User: The target is a Roadblock/LAMTOR2 domain-containing protein from Pinguiochrysidaceae: MASCCERKSGMVPDAKDLLREKLAQIGSIFPGYSVACILDCGGEVIVHTGTKDIDGDLPSAISSLQLAAGQFASHLSQTDCPAIHVSGDKVMFSCYELDANLLAVYSDTTVDTFDMVAKDEEVRTKLLVELRLMLQNLHRVP

The starting design is a 90-residue minibinder: DDEEPIKVEIEKKDGYFRIKLTIRPKRKLEGLREQLRKVIKEIKKAIDKDGSNTDEMVEALEKIVEIVRELFKENKNSKSFSLVIDLKLR

The two are predicted to dock like this:
Amino acid sequence: MASCCERKSGMVPDAKDLLREKLAQIGSIFPGYSVACILDCGGEVIVHTGTKDIDGDLPSAISSLQLAAGQFASHLSQTDCPAIHVSGDKVMFSCYELDANLLAVYSDTTVDTFDMVAKDEEVRTKLLVELRLMLQNLHRVP
Amino acid sequence: DDEEPIKVEIEKKDGYFRIKLTIRPKRKLEGLREQLRKVIKEIKKAIDKDGSNTDEMVEALEKIVEIVRELFKENKNSKSFSLVIDLKLR
């Protein structure tokens, strides 16, 4: 029985398992994904999954990148969180803001970023909405 | 002192638009701010916004570019990096 969210605030092991399953679902639609993770508002990794561990520099860089992206978007009167996608020769990553959390997906391959963003957009949007709702429910206290 | 061209591609669709910056890894950031000012003018023209916040937008984009370049600094032989900012229009 998943009663931990009703007893105490914070994340319990069963909640992390559910987030990992959703992360793997999301990661699987990114070509060559190696790690997917969720960060809190302070940039700390709450949960991650994939075939690799998170590089120590990645969380702070993603947090800084999303902060700068938010500052940029605020000057365009955009109220929704921007998504950031970066692609080099051998690796790529994507970053999404989900209310107070960040989602990042890192891949050990690269494709054209417009092609990657357009591919599976509808499925990706649905999965991101589901993840946002899961996070909202986990932040509620009894 | 080489020119550091930033290629800009803007895709506008129903309810959103995407800004793709293609950046050549290599030399100094010479001319980066001037190029980013041009990018921001293109963006504002595309969404019919005024230009009152240009310096702040340049600073934010410059931070984004610097973070990306630092993450990929060992890729000096790379042809380019691409960065997409995916925005939802209101």
């Amino acid at each position: 029985m998943a009663s931990c969210c009703e007893r105490k605030s914070g994340m319990v092991p069963d909640a992390k398992d559910l987030l990992r399953e959703k992360l793997a679902q999301i990661g699987s639609i990114f070509p060559g994904y190696s790690v997917a993770c969720i960060l809190d508002c302070g940039g700390e990794v709450i949960v991650h999954t994939g075939t690799k561990d998170i590089d120590g520099d990645l969380p702070s860089a993603i947090s800084s990148l999303q902060l700068a992206a938010g500052q940029f978007a605020s000057h365009l009167s955009q109220t929704d969180c921007p998504a950031i996608h970066v692609s080099g020769d051998k690796v790529m990553f994507s970053c999404y803001e989900l209310d107070a959390n960040l989602l990042a997906v890192y891949s050990d391959t690269t494709v054209d970023t417009f092609d990657m963003v357009a591919k599976d957009e509808e499925v990706r949007t649905k999965l991101l909405v589901e993840l946002r709702l899961m996070l909202q429910n986990l932040h509620r206290v009894p | 002192d080489d020119e550091e061209p930033i290629k800009v591609e803007i895709e506008k669709k129903d309810g959103y638009f995407r800004i793709k910056l293609t950046i050549r890894p290599k030399r100094k950031l010479e001319g980066l701010r001037e190029q980013l000012r041009k990018v921001i003018k293109e963006i504002k023209k595309a969404i019919d916004k005024d230009g009152s916040n240009t310096d702040e937008m340049v600073e934010a984009l410059e931070k984004i570019v610097e973070i990306v370049r630092e993450l990929f600094k060992e890729n000096k032989n790379s042809k380019s990096f691409s960065l997409v900012i995916d925005l939802k229009l209101r």

How does it sit?

Reply: Its second helix lies along the target helix carrying L65, F72 and H75. Its third strand pairs with the target's edge strand at A83, H85 and S87, while its own F72 rests against target V86 and F93. All structures and binding effects here are computed estimates that no experiment has tested.

User: What about the binder mutations L71->I and R90->N?

Reply: L71 touches target A61 and F93, and R90 contacts target T79 and forms a salt bridge with D80. Predicted binding is unchanged. I71 adds target L58 and N90 loses the bridge, which seems dispensable. The start remains the working design.

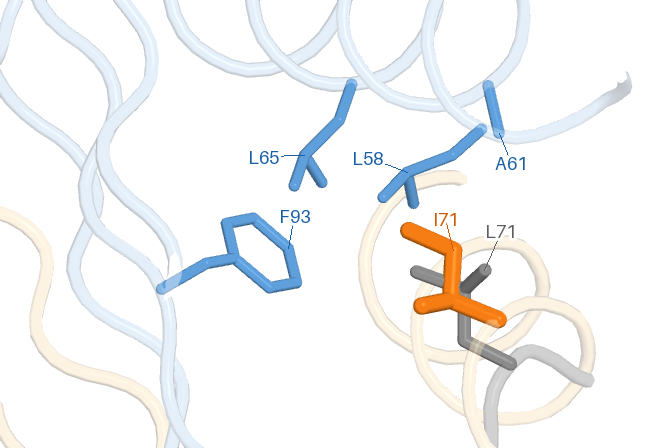
L71->I near target L58, A61, L65 and F93, with the old side chain gray, the new orange and target residues blue. Each close-up shows one of several predicted models, with close polar atoms joined by dashes; the description keeps to bonds found in a majority of the models.

User: F17->Y with R18->N?

Reply: F17 has no lasting contact, while R18 touches target F114 and V117 and pairs with E121. The mutant is predicted to be harmless and is not kept. N18 only grazes V117, but binder Y16 gains a hydrogen bond to E121, perhaps compensating.

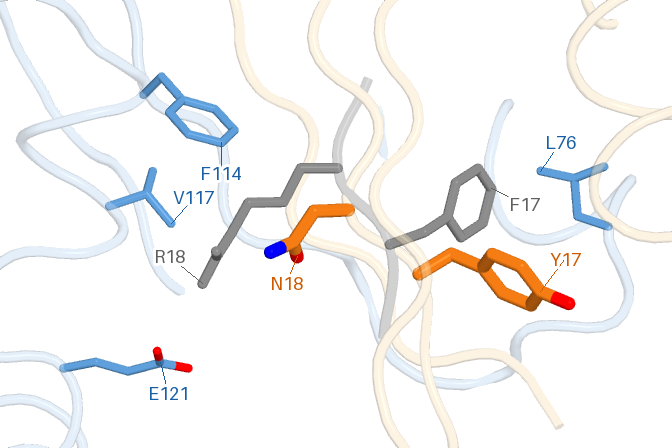
F17->Y and R18->N with target L76, F114, V117 and E121.

User: N75->I, S82->V and K88->P?

Reply: N75 makes no regular contact, S82 pairs with target S87 through the backbone, and K88 brushes target Q78 and D80. Predicted binding is improved, making this the working design. I75 reaches target V86 and V91, V82 keeps the pairing, and P88 meets target D80 and P82. Added nonpolar contact may explain the gain, though no mutation is isolated.

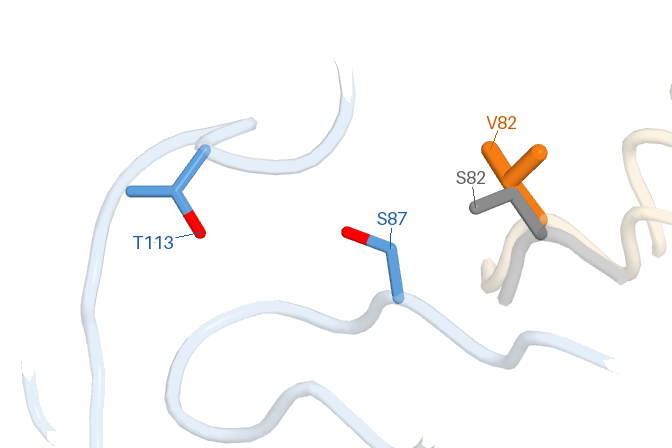
S82->V beside target S87 and T113.

User: Next, E74->K, S78->P and V84->L?

Reply: E74 touches target V91 and hydrogen-bonds to Y106, S78 touches target D89, and V84 lies against target H85 and F114. The modelled interaction gets weaker, so none is kept. P78 and L84 retain their partners, while K74 switches to a salt bridge with target D57, possibly a poor trade.

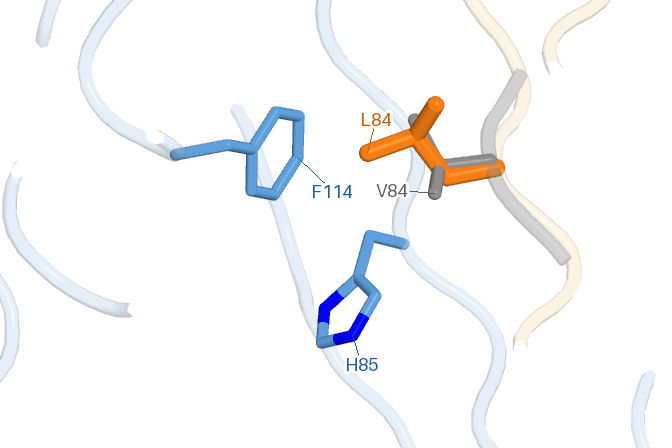
V84->L beside target H85 and F114.

User: I43->V and E56->Q?

Reply: I43 skims target F72 and L76, and E56 rests on target H75. Predicted binding holds level, and the working design stays. V43 still skims L76 and Q56 still meets H75, suggesting that contact needs no charge.

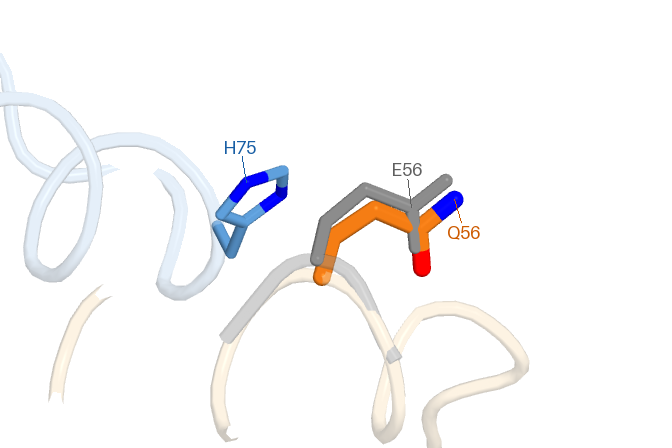
E56->Q beside target H75.

User: V82->A and R90->K?

Reply: V82 pairs with target S87, and R90 forms a salt bridge with target D80. These are predicted to be harmless, though neither is adopted. K90 only grazes target T79. A82 preserves the backbone bond, which probably matters more than its side chain.

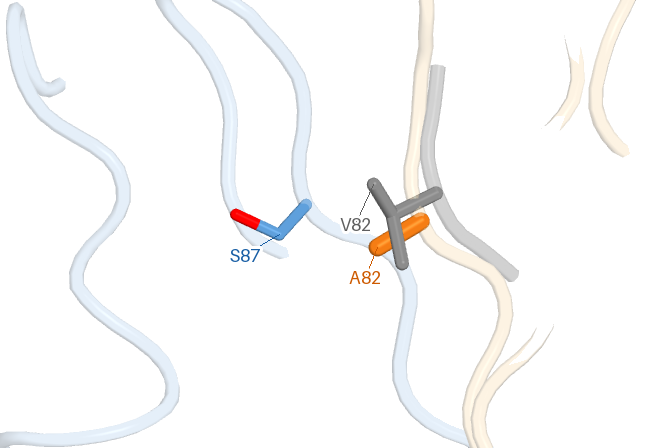
V82->A beside target S87.

User: How about E56->A and D86->V?

Reply: E56 touches target H75, while D86 pairs with target A83 and hydrogen-bonds to H85. Predicted binding is unchanged, as is the working design. A56 still reaches H75, and the new valine keeps the backbone pairing, so the lost bond to H85 appears optional.

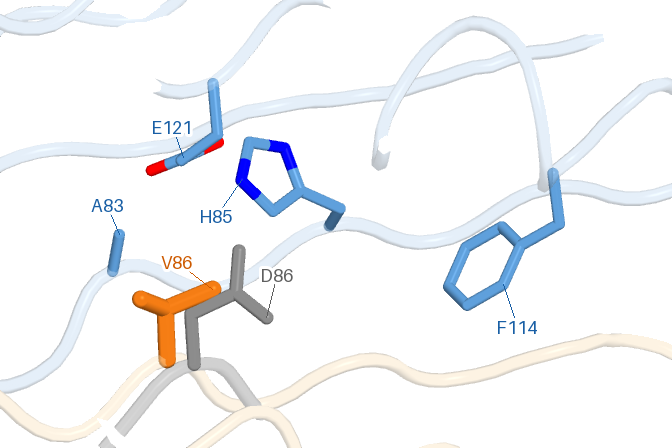
D86->V with target A83, H85, F114 and E121.

User: V84->L with R90->N?

Reply: V84 pairs with target H85 and touches F114, and R90 is bridged to target D80. This mutant is expected to be a stronger binder and becomes the working design. L84 keeps the same partners, N90 brushes target Q78 and D80, and binder F72 gains target A61. The larger leucine may fit better, but the contacts do not settle the cause.

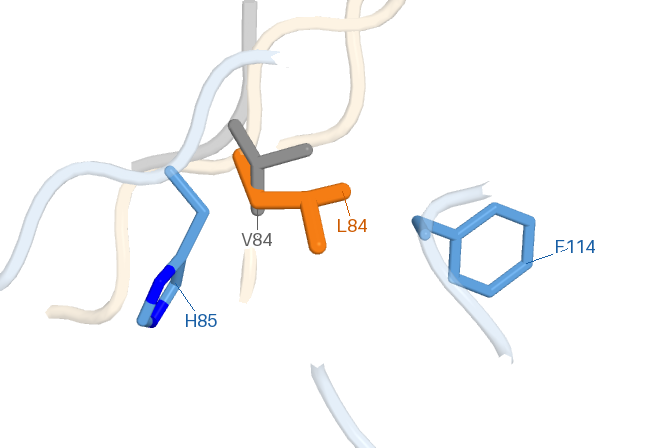
V84->L next to target H85 and F114.

User: F72->Y and N90->Q?

Reply: Binder F72 sits against target L58, A61 and F93, while N90 lightly touches target Q78 and D80. Predicted binding is sharply reduced, and both are dropped. Q90 meets Q78, Y72 moves to target V86 and G88, and binder E74 loses its partners. The nonpolar patch may not accommodate a hydroxyl group.

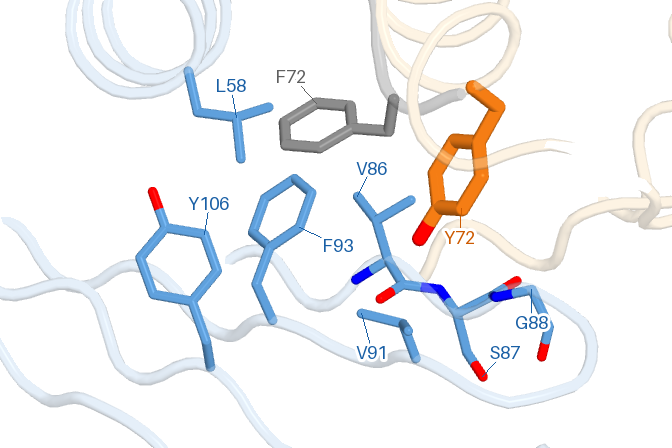
F72->Y among target L58, V86, S87, G88, V91, F93 and Y106.

User: D14->G, I43->V and K76->D?

Reply: D14 and K76 have no stable contacts, and I43 grazes target L76. The set is predicted to be harmful and is discarded. G14 and V43 gain nothing. D76 hydrogen-bonds to the target backbone from D89 to V91, but binder F72 leaves target L58 and A61, which may cost more.

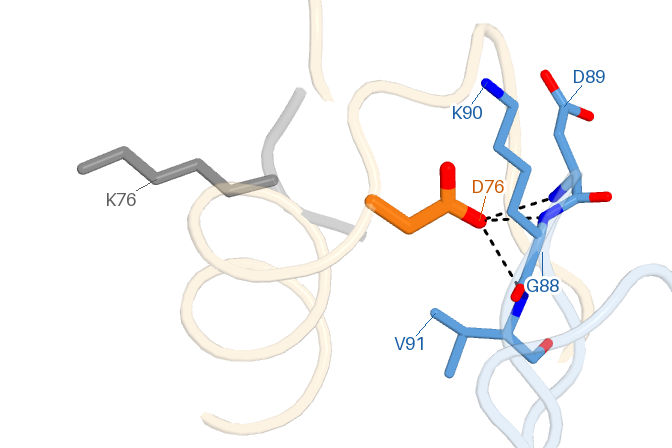
K76->D near target G88, D89, K90 and V91, with the old binder overlaid on the new pose.

User: K76->D with L87->I?

Reply: K76 has no regular partner, and L87 touches target F72 and L76. The pair is predicted to destabilize the complex, so the working design stands. D76 finds no partner, I87 swaps L76 for target Q78, and binder F72 again leaves L58 and A61. Lost nonpolar packing is a plausible cause.

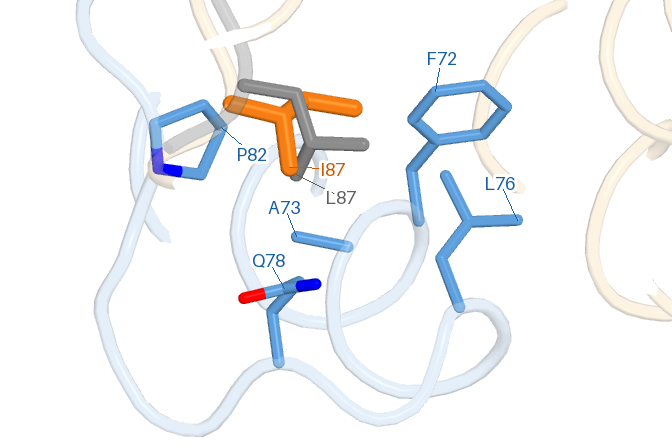
L87->I among target F72, A73, L76, Q78 and P82.

User: And E56->S with K76->D?

Reply: E56 leans on target H75, while K76 holds no steady contact. The modelled interaction gets weaker, and neither carries forward. S56 keeps H75, D76 binds the backbone of target D89 and K90, and binder F72 shifts as before. Since position 56 tolerates other replacements, K76->D is the likelier cause, although it never appears alone.

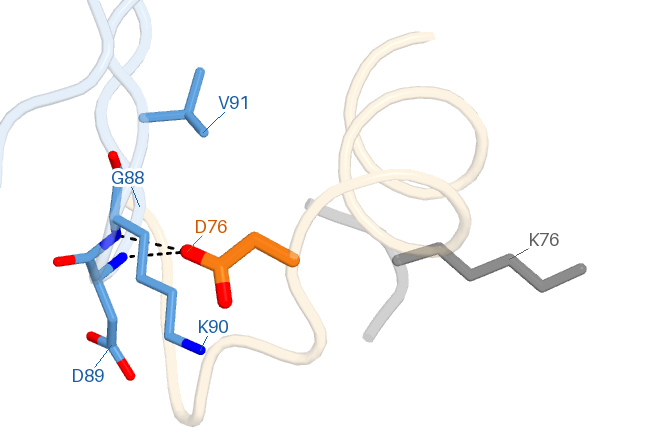
K76->D near target G88, D89, K90 and V91, with the old binder placed on the new pose.

User: A60->H, V68->A and E74->K?

Reply: A60 touches target F72, V68 touches target V86, and E74 engages target V91 and Y106. A weaker binder is expected, so these are set aside. H60 adds target Q71, but A68 on the binder only grazes target L65, and K74 barely reaches target D57. Losing the V86, V91 and Y106 contacts could account for it.

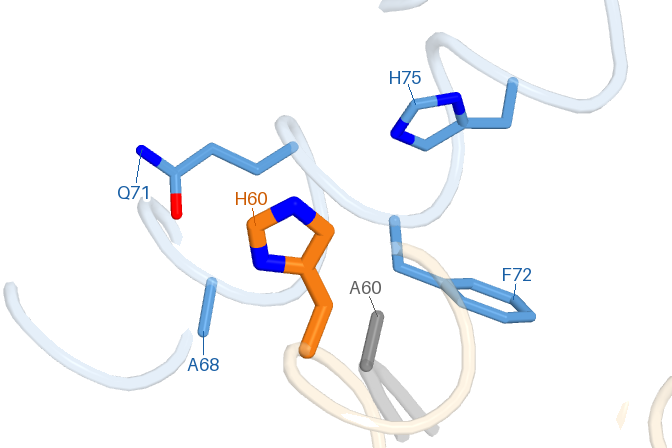
A60->H with target A68, Q71, F72 and H75.

User: D48->N and S78->P?

Reply: D48 lacks a lasting contact, while S78 hydrogen-bonds to the backbone of target D89. Predicted binding is reduced, and the mutant is not retained. N48 adds nothing and P78 only brushes D89. Proline cannot donate a hydrogen bond and restricts the backbone, which may disfavor it in both mutants carrying it here.

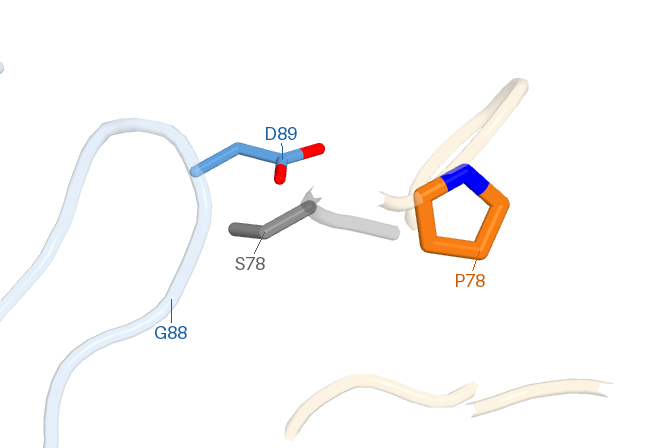
S78->P beside target G88 and D89.

User: L61->I, L83->S and N90->V?

Reply: L61 touches target F72, L83 skims target I84, H85 and V86, and N90 brushes target Q78 and D80. Together they are predicted to be harmful, leaving the working design in place. I61 and S83 keep their partners, and V90 gains a backbone bond to Q78. Binder Y16 loses target E121, but the contacts offer no clear explanation.

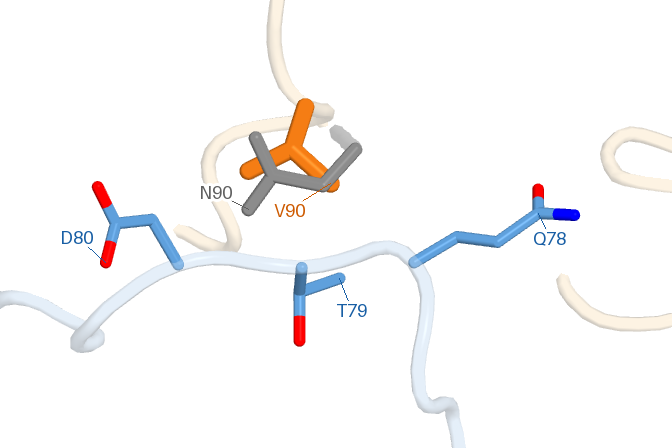
N90->V with target Q78, T79 and D80.

User: K20->F, L61->E and K79->I?

Reply: K20 touches target F114, L61 touches target F72, and K79 hydrogen-bonds to target D89 through the backbone. The modelled interaction gets far weaker, and none is kept. No reliable bound arrangement emerges, so new contacts cannot be read. Burying a charge at 61 is a plausible but unproven cause.

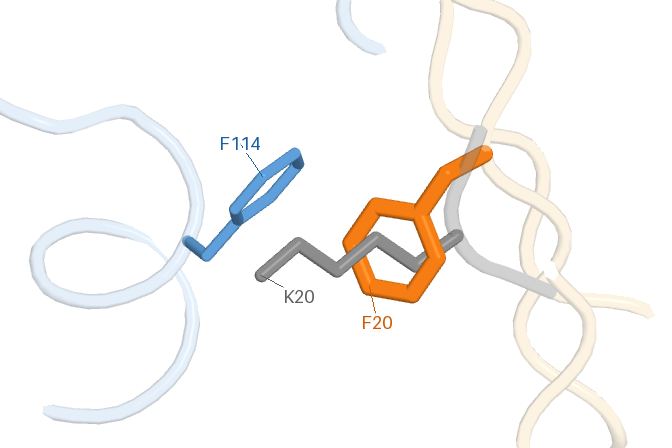
K20->F beside target F114.

User: Which design is best overall?

Reply: The one carrying N75->I, S82->V, V84->L, K88->P and R90->N, which is expected to be a much stronger binder than the start: DDEEPIKVEIEKKDGYFRIKLTIRPKRKLEGLREQLRKVIKEIKKAIDKDGSNTDEMVEALEKIVEIVRELFKEIKNSKSFVLLIDLPLN

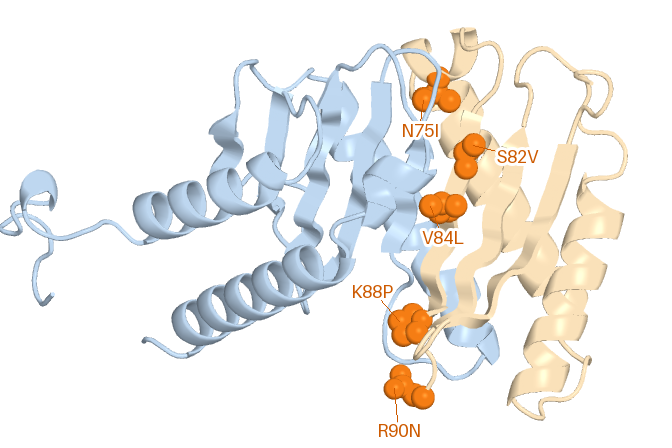
The final complex, with the target pale blue, the binder pale orange and side chains that differ from the start as orange spheres.

User: What does this target want from a binder?

Reply: The predictions favor nonpolar cover on its helix, with binder M57, L61 and L87 around target F72, and I64 and I67 near target L65. They also favor phenylalanine at binder 72 against target L58, A61 and F93, with V68 and I75 covering target V86.

Binder positions 82, 84 and 86 supply backbone pairing with the edge strand. Side chains can vary at 82 and 86, and the best design has leucine at 84 against target H85 and F114. Polar support comes from binder E74 to target Y106 and S78 to target D89. Position 56 is permissive, and the salt bridges from 18 and 90 appear unnecessary.

The predictions argue against tyrosine at 72, lysine at 74, aspartate at 76, proline at 78 and glutamate at 61, though each appears only alongside other mutations.